# Recognition of RimM by a minibinder

The target was the 16S rRNA processing protein RimM from Caldisericota.

Target sequence: MSVLHLKQNVIVKVIVTEKFKEDFKRELSRQLEAAEGKARELKSSLARLVIESAGIQNPTYVESLKARIEEERMLQEAIASDLREKIKEVESLTPDSIYPYTVIEGLVDVDVGDNLFKKIAGVEVLIKDGVVIEIKEGT

Starting binder sequence: MSEYEREYAALSEKQQRKFEVFRRLYYRARGLDPDDASDEDDLHVLREFLKQPAGNFYAYFRRYFFA

Co-folded model of the target and the binder:
């Protein structure tokens, strides 16, 4: 008997606690450090490319490479800027409020007789400090 | 005006900036060139972005940042 193995969205909501704020800020800070580090590496790479190409007629591929490096650097700076804003937002979250934290992919089995669209509509999970408190189906 | 353009224009400027970051990450994670995307491709990506609660899309990409 064949069963369809499909994906569904799992919306994760959290009750805001001091532990949650601490953990989420730590995660965001790690991502911020990675983006800042990558931006610094790309800035250095661009500077080296500019110096190493200084005596060369400006060939199209060198110009394209410089543009790609700068575009990636700008992306990393934009990521960092957004992460700094998110960290401040997390610091200001109201204790005991419900925060729509993330969405993850879950699996759902669809068999003959099921309503396909109801099954794939997804679920909502409320957690407090990692512990599942409530699961709502059909969002 | 395409459905994508209409939905993009409805975003606040802050959301547009966040979406531009998300969009580049989305295509890059899949080995695709953002410059080759059609409006239909971008509409799909925009709708994925809008699923991320409170604009918290960095959890969505955590694996791709540190892999």
């Amino acid at each position: 008997m064949s069963v369809l193995h499909l994906k569904q969205n799992v919306i994760v909501k959290v009750i805001v606690t001091e532990k949650f704020k601490e953990d989420f800020k730590r995660e965001l800070s790690r991502q911020l450090e990675a983006a800042e580090g990558k931006a610094r590496e790309l800035k250095s790479s661009l500077a080296r490319l500019v110096i190493e190409s200084a005596g060369i007629q400006n060939p199209t591929y060198v110009e394209s490479l410089k543009a790609r490096i700068e575009e990636e650097r700008m992306l990393q700076e934009a990521i960092a800027s957004d992460l700094r804003e998110k960290i401040k937002e997390v610091e200001s979250l109201t204790p005991d409020s419900i925060y729509p934290y993330t969405v993850i992919e879950g699996l759902v089995d669809v068999d003959v007789g099921d309503n396909l669209f109801k099954k794939i509509a997804g679920v909502e999970v409320l957690i407090k400090d990692g512990v599942v408190i409530e699961i709502k189906e059909g969002t | 005006m395409s459905e994508y353009e209409r939905e993009y224009a409805a975003l606040s400027e802050k959301q547009q900036r966040k979406f531009e970051v998300f969009r580049r990450l989305y295509y890059r994670a899949r080995g695709l060139d953002p410059d080759d995307a059609s409006d239909e491709d971008d509409l799909h990506v925009l709708r994925e972005f809008l699923k991320q609660p409170a604009g918290n899309f960095y959890a969505y990409f955590r694996r791709y940042f540190f892999a």

All structures and outcomes were computed, and none was measured in an experiment.

## The helical face of the interface

The first step, K14E/L25N, altered binder helix 2, where K14 had no stable partner and L25 rested on target I79. Predicted binding was greatly reduced, and the variant could not be placed reliably. A polar asparagine may have suited I79 poorly, although the charge reversal could also have contributed.

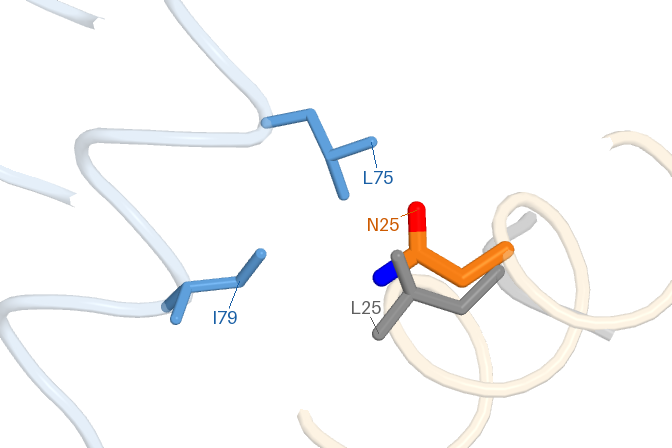
L25N is overlaid on the earlier pose near target L75 and I79, with the old side chain gray, the new one orange and the target blue. The close-ups each come from a single predicted structure, whose polar contacts are dashed; a bond that most other predictions lack is treated as absent in the text.

R24N/R28E/K51E/Y58V came next. Binder R24 had touched target L75, R28 had paired with E72 near R68, and K51 had grazed N9 and V103. Binder Y58 had lain against target I79, D82 and L83, hydrogen-bonding to D82. The variant was far inferior by the score and had no dependable pose. Losing the tyrosine and pointing an acid at E72 were both plausible causes.

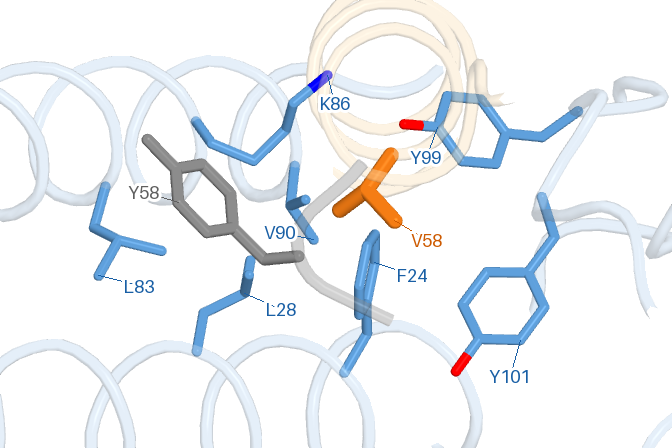
Y58V is overlaid on the earlier pose among target F24, L28, L83 and Y101.

R28E/F57M/Y58L/R62A revisited positions 28 and 58, along with binder F57, which skimmed target D82, and R62, which formed a salt bridge with target E27. By the model, binding became much less likely. The pose was uncertain, perhaps because the new side chains could supply neither the salt bridges nor the tyrosine's hydrogen bond.

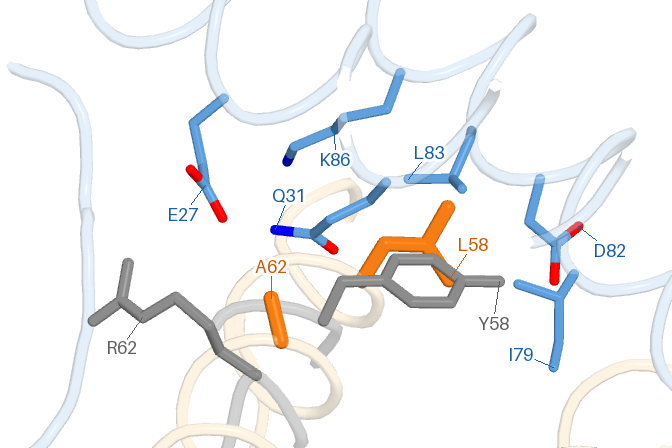
Y58L and R62A appear with target E27, I79, D82 and L83.

V21L/L25Y/F65K/F66A changed hydrophobic binder residues: V21 touched target L75 and I79, L25 touched I79, F65 met Q31 and I79, and F66 met R30 and Q31. The set was expected to reduce affinity sharply. No reliable complex emerged, and either crowding at helix 2 or the loss of the rings from helix 4 might have been responsible.

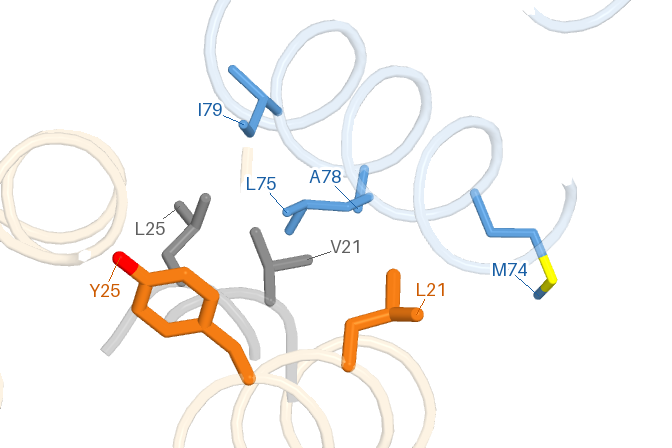
V21L and L25Y face target M74, L75, A78 and I79.

## Helix 2 along the target's helix

Still on the starting sequence, R24M replaced only the binder arginine lying against target L75. Predicted binding fell steeply, leaving no trustworthy pose. Methionine ordinarily sits well against leucine, so that contact did not explain the loss; arginine's charged end may have mattered.

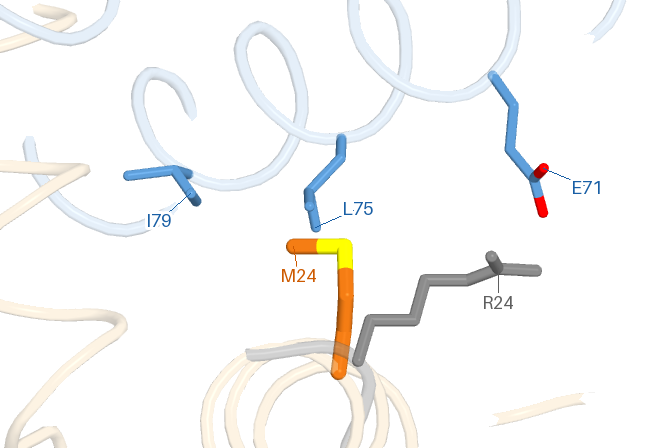
R24M is overlaid on the earlier pose beside target E71, L75 and I79.

K18R/V21I exchanged the binder lysine paired with target D82 and the valine against L75 and I79. The result was far superior by the score and became the working design. R18 kept the salt bridge despite approaching target K86, and I21 additionally reached A78. The pose shifted: binder R17 paired with target E85, G55 made a backbone hydrogen bond with P100, and N56 bonded to E27, while binder R62 lost E27. Fuller hydrophobic packing and arginine's broader charged group may both have helped, but neither was tested alone.

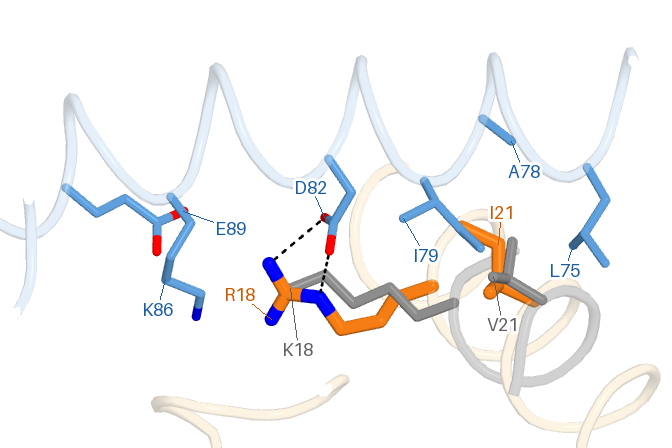
V21I and K18R are shown with target L75, A78, I79 and D82.

In the new working design, binder K14 paired with target E89, R24 leaned on L75, L25 only brushed L75, and R63 lacked a steady partner. K14R/R24K/L25F/R63M made binding far less likely, by the model. R14 bridged to target D82, E85 and E89 while nearing K86, K24 paired with E71, and F25 met L75. However, binder P53 left target P100 and T102, suggesting that extra salt bridges could not make up for disturbed packing elsewhere.

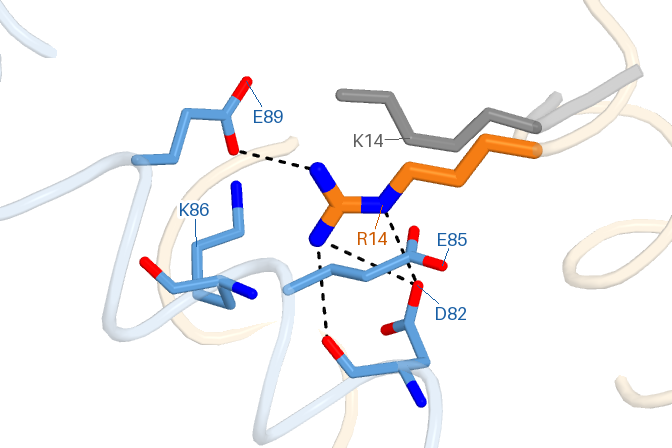
K14R lies among target D82, E85, K86 and E89.

## The binder's loops and adjoining helices

R24A/A54P changed the binder arginine on target L75 and the loop alanine whose backbone bonded to target K86. A large reduction in affinity was expected, and the placement became unreliable. Proline may have strained the loop, though R24M had already shown position 24 to be sensitive.

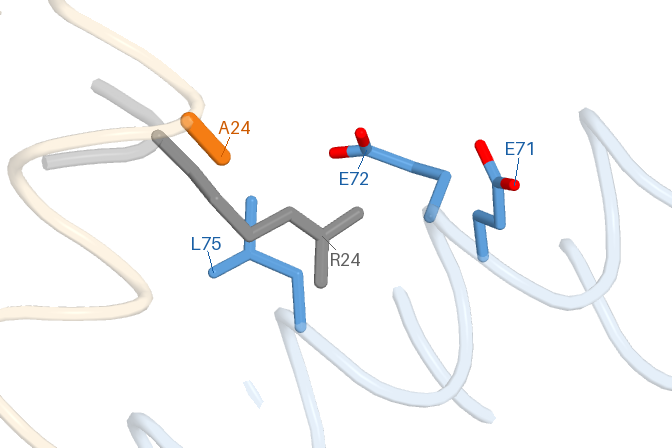
R24A is overlaid on the earlier pose near target E71, E72 and L75.

R18T/N56E replaced the binder's arginine partner for target D82 and an asparagine that touched target F24 and Y101, hydrogen-bonding to E27, Q31 and, backbone to backbone, Y101. By the score, the pair was greatly inferior, with no settled pose. Threonine could not keep the salt bridge, and glutamate might have repelled E27.

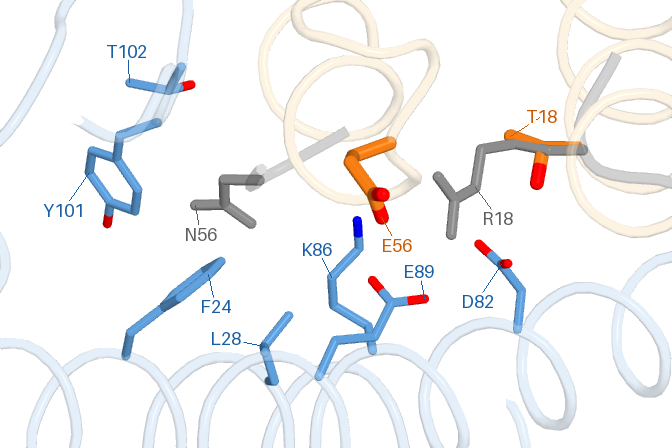
N56E and R18T are overlaid on the earlier pose with target F24, D82 and Y101.

L25F/A54V/N56H/Y64F involved the binder's light contact with target L75, the alanine bonded to K86, the same asparagine, and a tyrosine without a stable partner. Predicted binding dropped greatly. No dependable structure resulted, so crowding near the target's strand remained only a possible explanation.

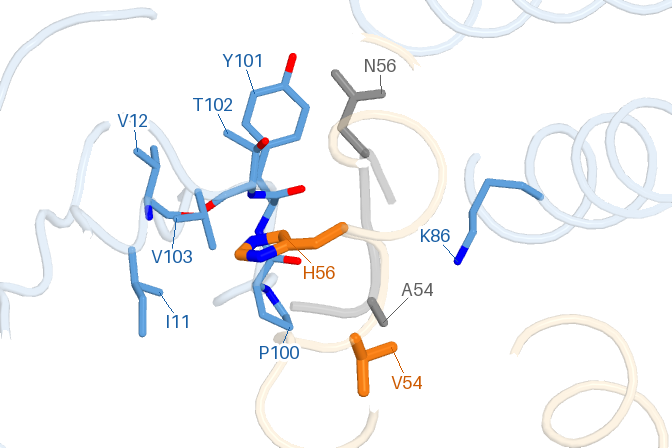
N56H and A54V are overlaid on the earlier pose beside target K86, P100, Y101 and V103.

D36E lengthened a binder loop residue that made no lasting contact. Predicted binding was essentially unchanged, and the replacement was not kept. E36 also found no partner, which probably explained the neutral result, although binder R18 gained packing against target D82 and a salt bridge with E89.

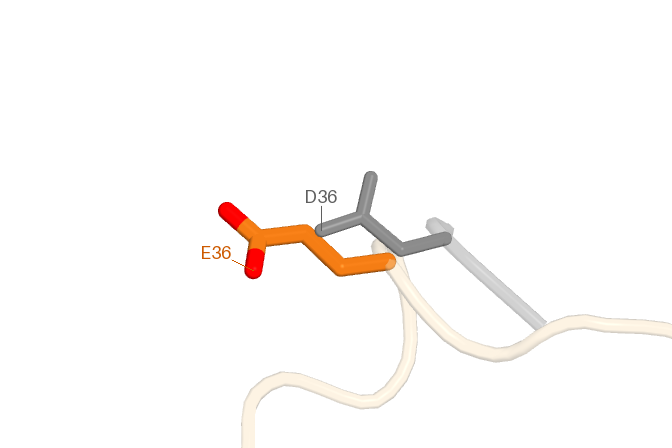
D36E is shown with no target residue close enough to draw.

In R24Y/R28M/A54S/F65L, the first three binder positions had engaged target L75, E72 and K86, respectively, while F65 no longer had a steady contact. The variant was inferior by the score. In a shifted pose, Y24 covered target L75 and I79 and hydrogen-bonded to E72 and Q76, but M28 and L65 had no stable partners and S54 merely grazed P100. Losing the E72 salt bridge and some contacts of binder N56 may have outweighed the tyrosine's gains.

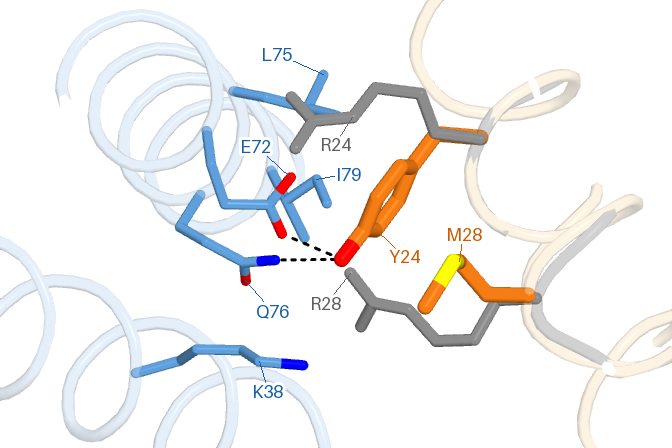
R24Y and R28M appear near target E72, L75, Q76 and I79, with the old binder overlaid on the new pose.

## The arginines facing target D82 and E72

R18S/R28Y replaced the binder arginines paired with target D82 and E72. The model made this variant much less likely to bind and could not position it reliably. Neutral side chains presumably complemented these acids less well.

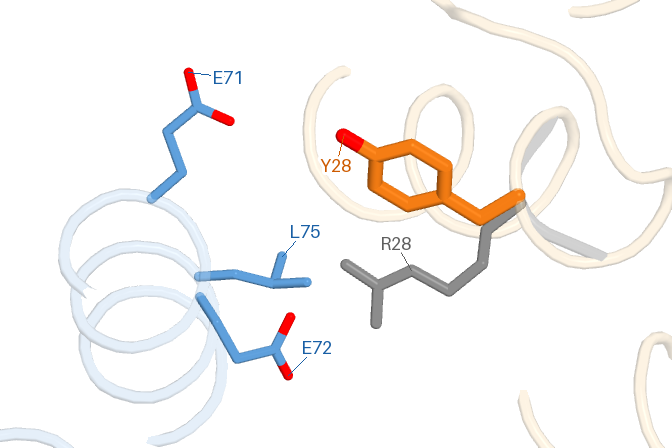
R28Y is overlaid on the earlier pose beside target E71, E72 and L75.

R18S/I21L/L25A/R28E changed the same arginines, plus binder I21 on target L75, A78 and I79, and L25 at the edge of L75. Expected affinity was again far lower, with an uncertain pose. The loss of both salt bridges was a likely shared cause, so little could be inferred about the hydrophobic replacements.

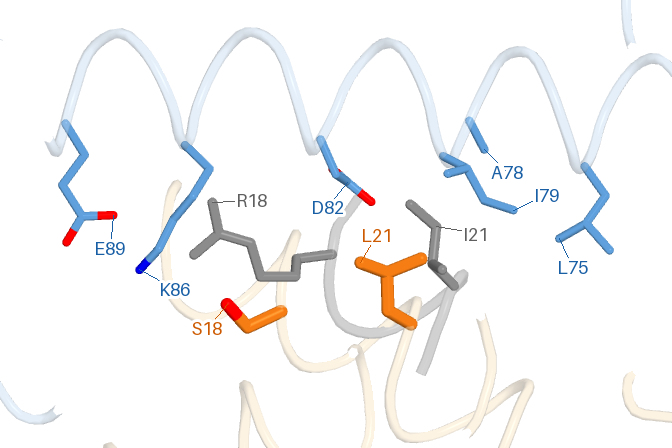
I21L and R18S face target L75, A78, I79 and D82.

## Helix 4 beside the target's strand

Of the binder residues changed by E20R/N56F/R62L/Y64F, only N56 had steady contacts, with target F24, E27, Q31 and Y101. Predicted binding improved greatly, and this became the working design. F56 kept the backbone bond to Y101 and settled against target V103, L62 lightly touched Q31, I79 and L83, and R20 and F64 had no stable partners.

As the pose shifted, binder A54 traded its bond to target K86 for contact with Y99 and a backbone bond with P100. Binder R18 reached target E89, and Y58 left I79. A better fit along the strand was a plausible reason for the gain, though no single replacement could be credited.

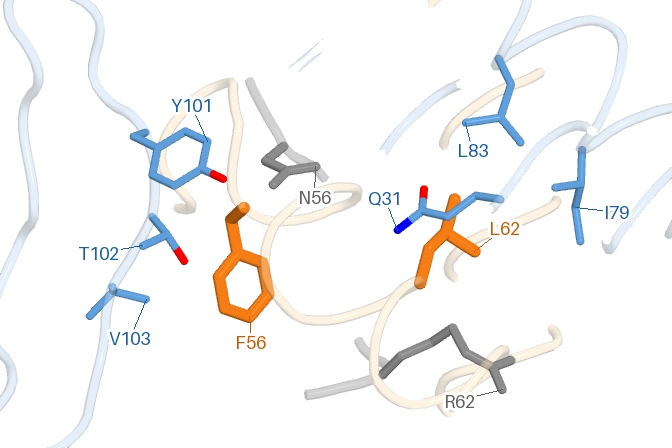
N56F and R62L appear with target Q31, I79, Y101 and V103, with the old binder overlaid on the new pose.

Y60K replaced a binder tyrosine that only skimmed target T102. It was expected to enhance affinity and was carried forward. K60 hydrogen-bonded to the backbone of target V103, plausibly because a flexible amine could reach the strand's edge. This apparently outweighed the loss of binder R18's bridge to target E89 and the approach of binder R63 to the like-charged target R30.

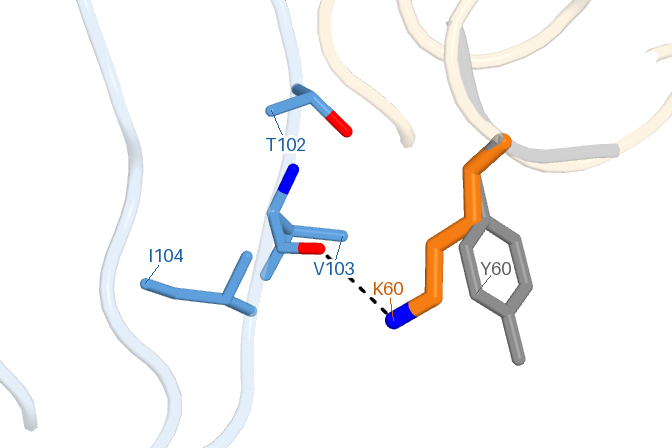
Y60K lies beside target T102, V103 and I104.

## What the RimM surface favored

The best design carried K18R/E20R/V21I/N56F/Y60K/R62L/Y64F and was far superior to the start by the score.

Final sequence: MSEYEREYAALSEKQQRRFRIFRRLYYRARGLDPDDASDEDDLHVLREFLKQPAGFFYAKFLRFFFA

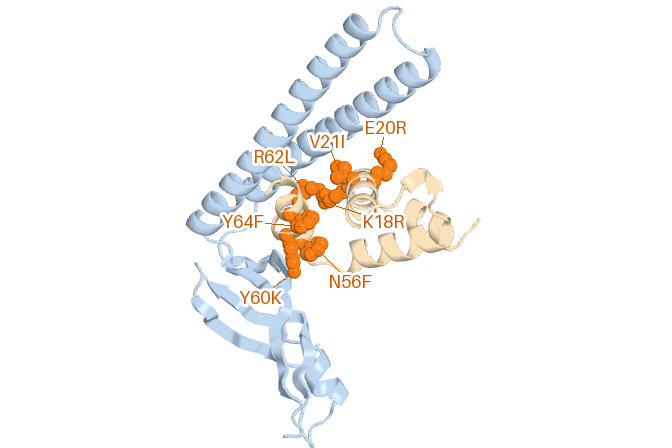
The final complex shows the target in pale blue and the binder in pale orange, with side chains that differ from the start as orange spheres.

The predictions favored a positively charged helix 2 with a hydrophobic center. Binder K14, R17, R18 and R28 paired with target E89, E85, D82 and E72, respectively, while the branched I21 covered L75, A78 and I79. Aromatic residues served on helix 4: binder Y58 nestled among target F24, L28, L83 and K86 and bonded to D82, and F66 lay against Q31, A34, A35, K38 and I79.

Along the target's strand from Y99 to V103, the model favored backbone hydrogen bonds from the small binder residues A54 and G55 and from F56, nonpolar contacts from P53, F56 and A59, and a lysine donor at position 60.

It disfavored every variant that replaced binder R24, even though that residue had no steady contact in the final complex. Combinations that removed the positive charge at 18 or 28, shrank Y58, or replaced L25 or A54 also reduced predicted binding, although those effects were never isolated. Added salt bridges brought no predicted benefit when contact with the strand was lost.